Engineer: The target is a four helix bundle protein from Sphingobacteriaceae: MHNFRNLEIWKGAMDLAQILLETTRLFPVDEKFGLTSQLRRCAVSVPSNIAEGSSRSSNKEFAHFLKISLGSCFEIETQLVLAERFEYIPSDHNVKIIEQVVTLQKRITTFLKTIEAKQ

The starting minibinder is: SSSDDDDDDDDDADDPGEDVVLSPERLEEVKEYIRVYLRFNRRQGADRLTSSELRRTAKRFGISKSQARRIAREVR

Analyst: Every structure and effect on binding here is a model's prediction, and nothing is measured.

Engineer: What does changing the binder's phenylalanine 40 to asparagine do?

Analyst: Predicted affinity falls sharply. Phe40, on the binder's first helix, rests against the target's His93, Lys96 and Ile97, while the mutant has no reliable placement. A small polar amide probably cannot cover that surface as the ring does.

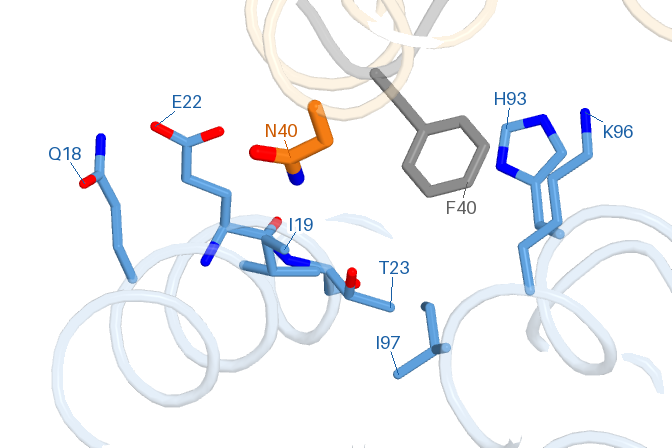
Phenylalanine 40 to asparagine near the target's His93, Lys96 and Ile97, with the old side chain gray, the new one orange and target residues blue. Here and below, any dashes link polar atoms that lie close in one sampled model; the description keeps to bonds found in a majority of the models.

Engineer: How about valine 36 to glycine with arginine 60 to aspartate?

Analyst: That ranks far worse. Val36 lies against the target's Arg25 and Leu26, and Arg60, on the binder's second helix, hydrogen-bonds to the target backbone at Leu26 and Phe27. The mutant's docking is uncertain. Glycine removes packing and aspartate cannot donate those bonds, so either could be responsible.

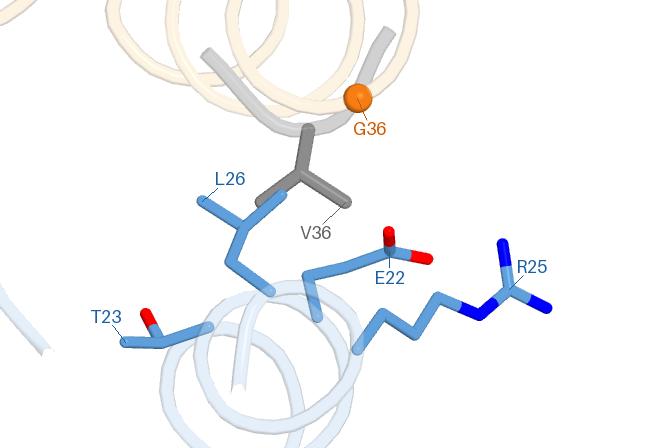
Valine 36 to glycine beside the target's Arg25 and Leu26.

Engineer: And glutamine 44 to aspartate, plus arginine 56 to tryptophan?

Analyst: Predicted affinity is higher, and this becomes the current lead. Arg56 touched the target's Pro90 and hydrogen-bonded to its Glu87 backbone; Trp56 spreads across that loop, from Glu87 through Tyr88 and Ile89 to Pro90. Asp44 only grazes the target's Lys96, where glutamine packed. The binder's Phe40 also gains the target's Ile19, and its Arg43 pairs with the target's Asp15. The broad ring plausibly helps, though the replacements' effects cannot be separated.

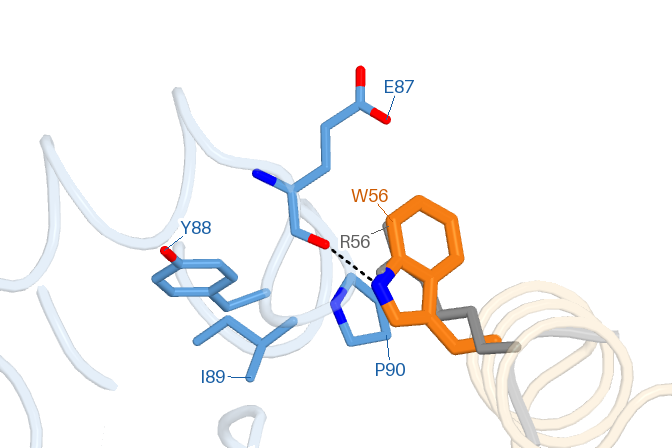
Arginine 56 to tryptophan beside the target's Glu87, Tyr88, Ile89 and Pro90.

Engineer: What about valine 36 to serine on its own?

Analyst: It is a much poorer predicted binder. In the current lead, Val36 sits against the target's Glu22, Arg25 and Leu26; with serine, no dependable arrangement emerges. This suggests the spot needs more nonpolar bulk than serine offers.

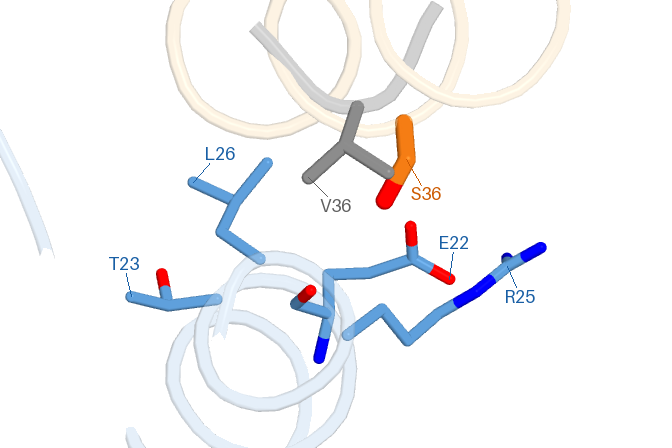
Valine 36 to serine near the target's Glu22, Arg25 and Leu26.

Engineer: Suppose we take valine 36 to methionine and glutamate 53 to aspartate?

Analyst: Predicted affinity drops steeply, and the binder's position becomes unclear. Methionine is nonpolar but may be too long for valine's place by the target's Leu26. Shortening Glu53, on the second helix, could also strain its hydrogen bond to the target's His93. Neither explanation is isolated.

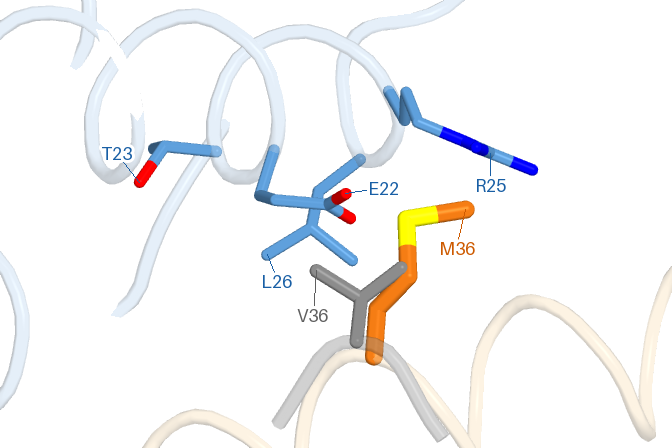
Valine 36 to methionine near the target's Glu22, Arg25 and Leu26.

Engineer: What happens with serine 2 to proline?

Analyst: The ranking is essentially unchanged, so the current lead stays. Neither residue makes lasting contact with the target from this loop at the binder's start. The binder's Glu32 newly touches the target's Arg25, without evident benefit.

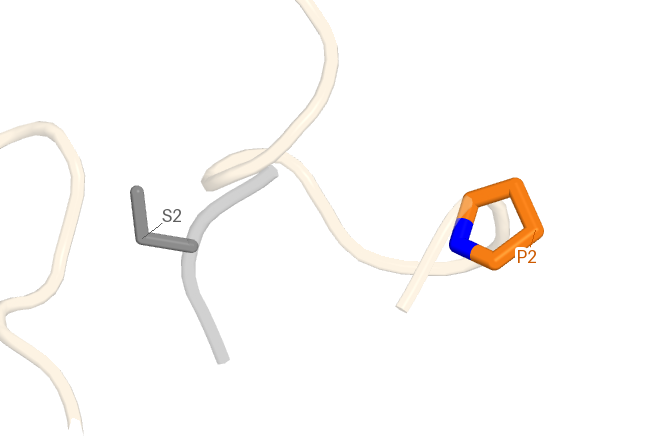
Serine 2 to proline, with no target residue near enough to show.

Engineer: And tryptophan 56 to phenylalanine?

Analyst: Predicted affinity rises greatly, making this the current lead. Phe56 covers the same target stretch as tryptophan, Glu87 to Pro90, so the contacts alone do not explain the gain. Perhaps the smaller ring fits the loop more comfortably.

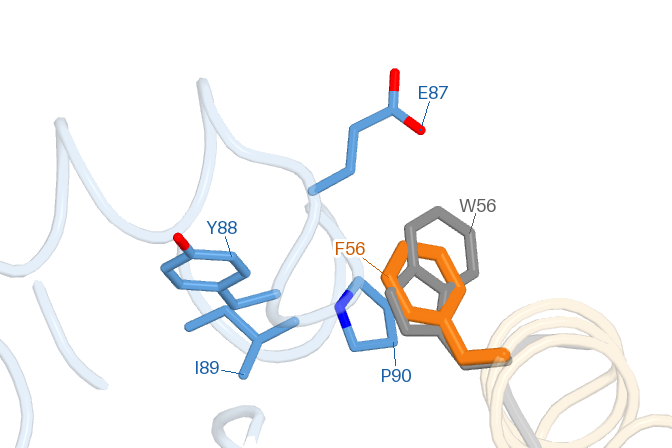
Tryptophan 56 to phenylalanine beside the target's Glu87, Tyr88, Ile89 and Pro90.

Engineer: How does arginine 39 to lysine fare with phenylalanine 56 to serine?

Analyst: The mutant is expected to be a far weaker binder. Arg39, on the first helix, forms a salt bridge with the target's Glu22, though near the like-charged Arg25. Lysine keeps that charge, whereas serine removes the ring covering the target's Pro90 loop. That loss seems the likelier cause, but the docking is too uncertain to tell.

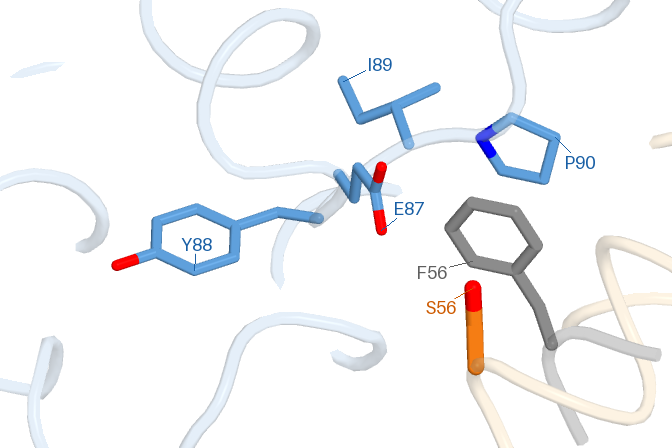
Phenylalanine 56 to serine near the target's loop from Glu87 to Pro90.

Engineer: What about tyrosine 37 to asparagine and phenylalanine 40 to tyrosine?

Analyst: It ranks much worse, with no trustworthy complex. The binder's Tyr37 spans the target's Leu26, Pro90 and His93, which asparagine is probably too small to do. Tyrosine at 40 also brings a hydroxyl to the largely nonpolar patch around the target's Ile19 and Ile97. Either could hurt.

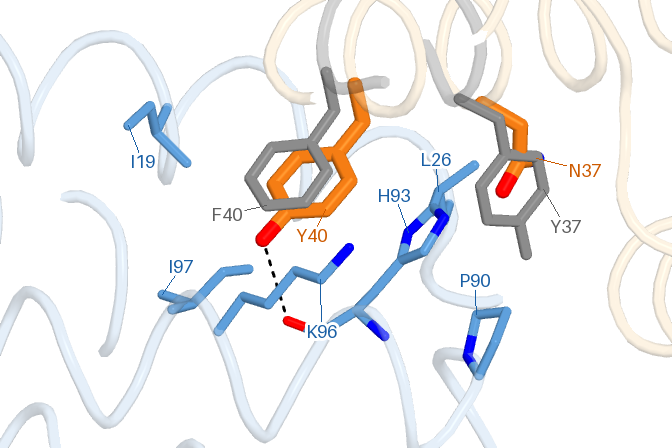
Tyrosine 37 to asparagine and phenylalanine 40 to tyrosine, with the target's Ile19, Leu26, Pro90, His93 and Ile97.

Engineer: And valine 36 to lysine alongside serine 52 to tyrosine?

Analyst: Predicted affinity is far lower, and the mutant cannot be placed with confidence. Lysine would put a positive charge beside the target's Arg25, where valine packed. Ser52, on the second helix, only brushes the target's Pro90 and Asp92, and tyrosine might crowd them. Both are possible causes.

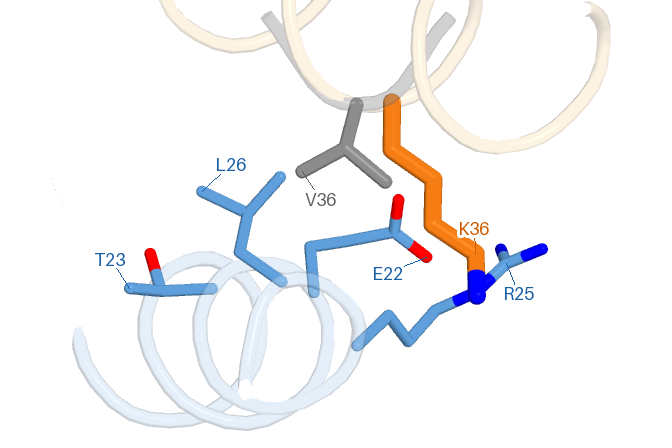
Valine 36 to lysine near the target's Glu22, Arg25 and Leu26.

Engineer: What comes of glutamate 32 to glycine with phenylalanine 40 to glutamine?

Analyst: This is a far poorer predicted binder. Gly32 gives up glutamate's salt bridge to the target's Arg25. Gln40 touches the target's Glu22 and hydrogen-bonds to Thr23 and His93, but leaves Ile19, Lys96 and Ile97. The binder's Asp44 also loses a salt bridge to the target's Lys96. New polar contacts apparently do not make up for the combined losses.

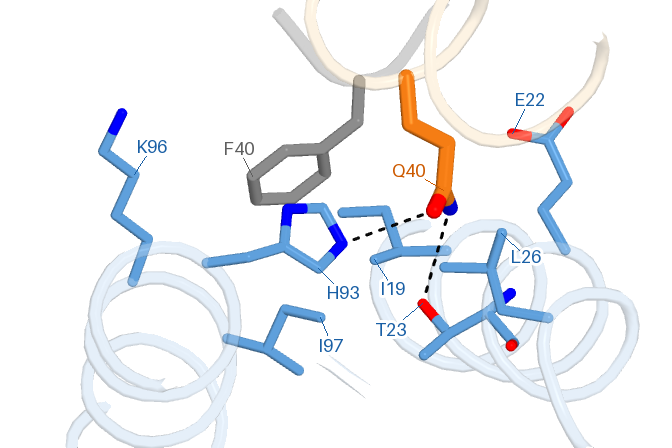
Phenylalanine 40 to glutamine among the target's Ile19, Glu22, Thr23, His93 and Ile97.

Engineer: How about serine 52 to glutamate and arginine 60 to histidine?

Analyst: Predicted affinity falls. Glu52 leans on the target's Pro90 more than serine did, but His60 merely skims the target's Leu26, Phe27 and Pro28, losing arginine's bond to the Leu26 backbone. Hydrogen bonds from the binder's Thr50 and Glu53 to the target's Asp92 and His93 also go. Histidine may lack reach, or the added acid may disturb the region near Asp92.

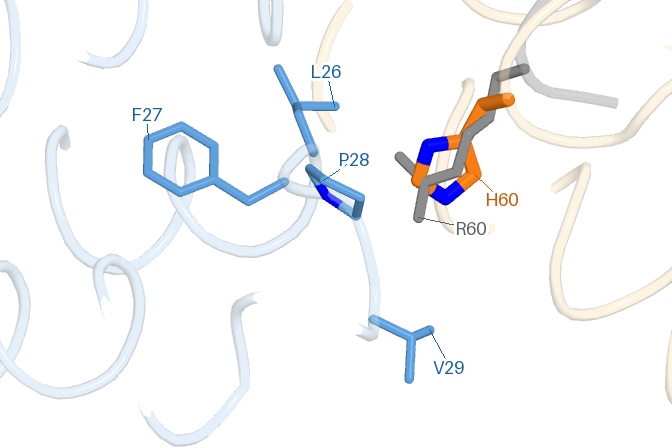
Arginine 60 to histidine beside the target's Leu26, Phe27 and Pro28.

Engineer: And valine 36 to histidine with phenylalanine 56 to methionine?

Analyst: The pair ranks far worse. His36 keeps the target's Arg25 and Leu26 but not Glu22, while Met56 keeps Glu87 and Pro90 but not Tyr88 or Ile89. The binder's Ser52 gains a hydrogen bond to the target's Asp92, and its Glu32 loses the Arg25 salt bridge. Thinner loop coverage and a more polar residue at 36 may both contribute.

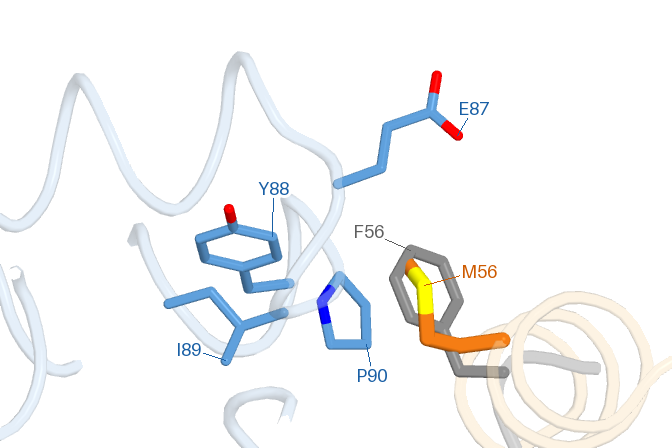
Phenylalanine 56 to methionine beside the target's loop from Glu87 to Pro90.

Engineer: What does arginine 43 to tyrosine do?

Analyst: We should expect a weaker binder. Arg43, on the first helix, lies against the target's Ile19, whereas Tyr43 makes no persistent contact. Arginine's flexible chain probably reaches where a rigid ring cannot, and its charge suits the target's nearby Asp15.

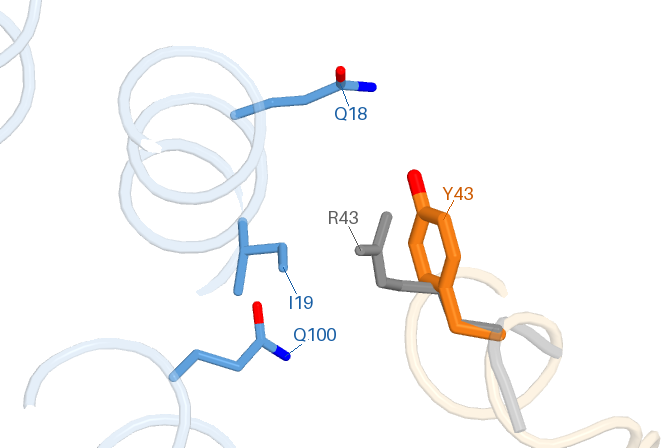
Arginine 43 to tyrosine near the target's Gln18, Ile19 and Gln100.

Engineer: What about phenylalanine 40 to asparagine in the current lead?

Analyst: Predicted affinity again falls sharply. The ring contacts the target's Ile19, His93, Lys96 and Ile97, and without it the docking is unresolved. Having Phe56 on the other helix evidently does not compensate.

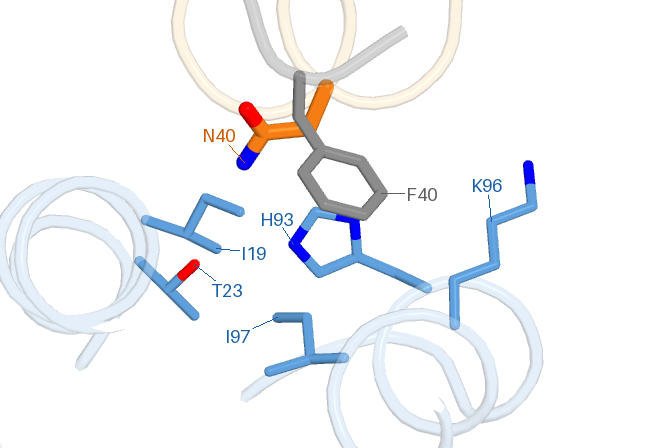
Phenylalanine 40 to asparagine near the target's Ile19, His93, Lys96 and Ile97.

Engineer: And glutamate 53 to phenylalanine, plus arginine 60 to phenylalanine?

Analyst: That is a much poorer predicted binder, with no convincing placement. The original side chains hydrogen-bond to the target's His93 and Leu26 backbone, respectively. Phenylalanine can replace neither bond, which suggests at least one of these sites needs a polar partner.

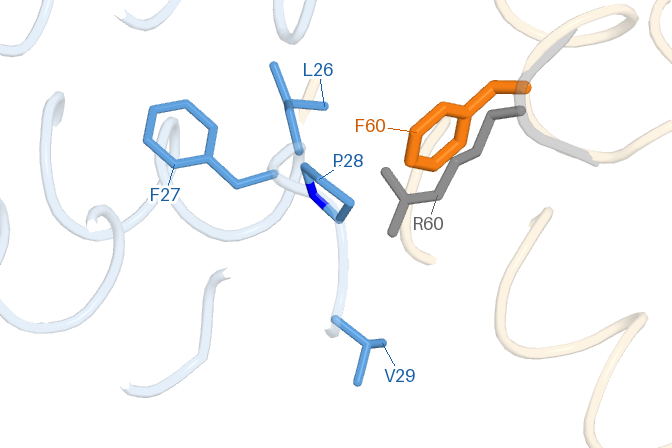
Arginine 60 to phenylalanine near the target's Leu26, Phe27 and Pro28.

Engineer: How does valine 36 to isoleucine do with aspartate 44 to tyrosine?

Analyst: It ranks better and becomes the current lead. Ile36 stays on the target's Arg25 and Leu26, though not Glu22, and keeps valine's branched, nonpolar character. Tyr44 trades aspartate's salt bridge with the target's Lys96 for packing against it and a hydrogen bond to Gln100. The binder's Glu32 also packs against Arg25. Either replacement, or both, could supply the gain.

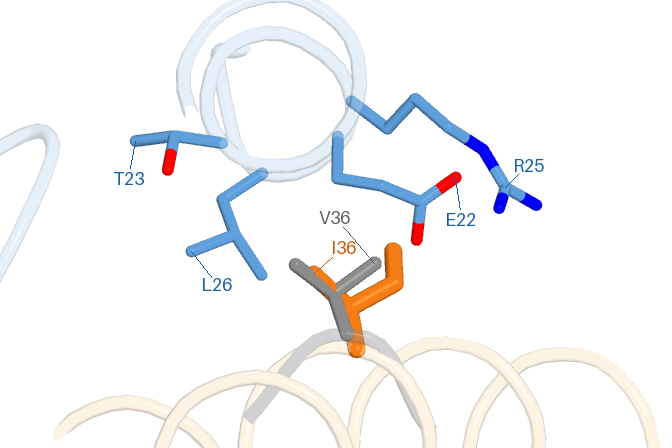
Valine 36 to isoleucine beside the target's Glu22, Arg25 and Leu26.

Engineer: What about arginine 39 to lysine with glutamate 53 to aspartate?

Analyst: Predicted affinity is lower. Lys39 keeps the salt bridge to the target's Glu22, and Asp53 still bonds to His93 while sitting near the like-charged Asp92. The binder's Asn41 gains a hydrogen bond to His93, but its Thr50 loses one to Asp92. These small shifts do not clearly explain the decline.

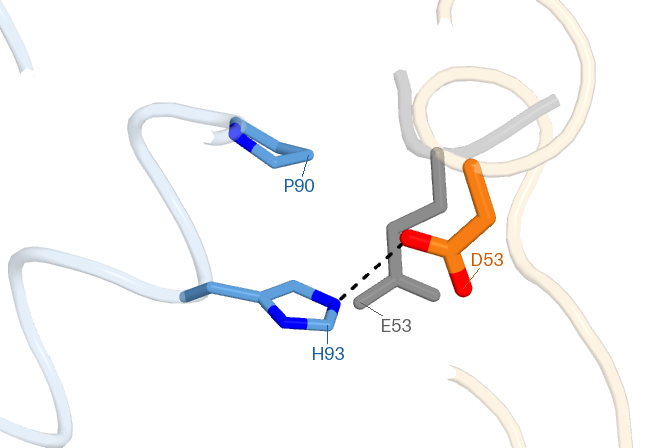
Glutamate 53 to aspartate near the target's Pro90 and His93.

Engineer: Which design is best overall?

Analyst: The one carrying valine 36 to isoleucine, glutamine 44 to tyrosine and arginine 56 to phenylalanine relative to the start. It ranks far better than the starting design, and its interface is confidently predicted.

Its sequence is: SSSDDDDDDDDDADDPGEDVVLSPERLEEVKEYIRIYLRFNRRYGADRLTSSELRFTAKRFGISKSQARRIAREVR

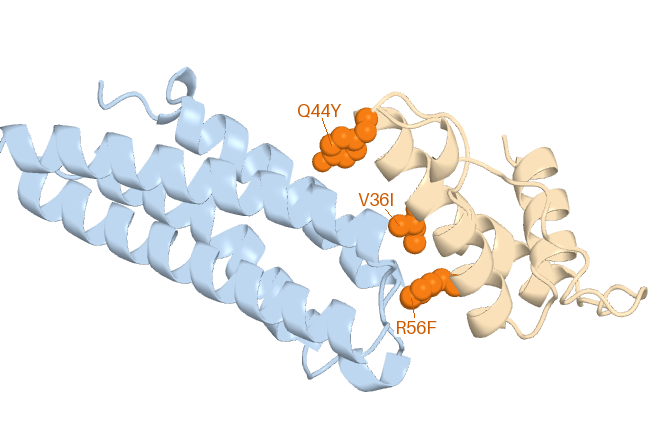
The final complex, with the target pale blue, the binder pale orange and side chains that differ from the start as orange spheres.

Engineer: So what does this target want from a binder?

Analyst: The predictions favor nonpolar packing bordered by long polar side chains. They favor phenylalanine at binder position 40, against the target's Ile19, His93, Lys96 and Ile97, and at 56, over its Glu87 to Pro90 loop. Position 36 suits valine or isoleucine against the target's Arg25 and Leu26. The best design also has Tyr37 across the target's Leu26, Pro90 and His93, and Tyr44 by its Lys96 and Gln100, though neither is assessed alone.

Around the edge, they favor keeping the binder's Arg43 by the target's Asp15 and Ile19. On evidence from paired replacements only, they also favor binder Glu32 by target Arg25, Arg39 by Glu22, Glu53 by His93 and Arg60 at the Leu26 backbone.

They disfavor small polar residues at 36 and 40, tyrosine at 43 and, less certainly, nonaromatic residues at 56 or shorter side chains at the polar edge. Extra bulk is no guarantee either, since phenylalanine ranks well above tryptophan at 56.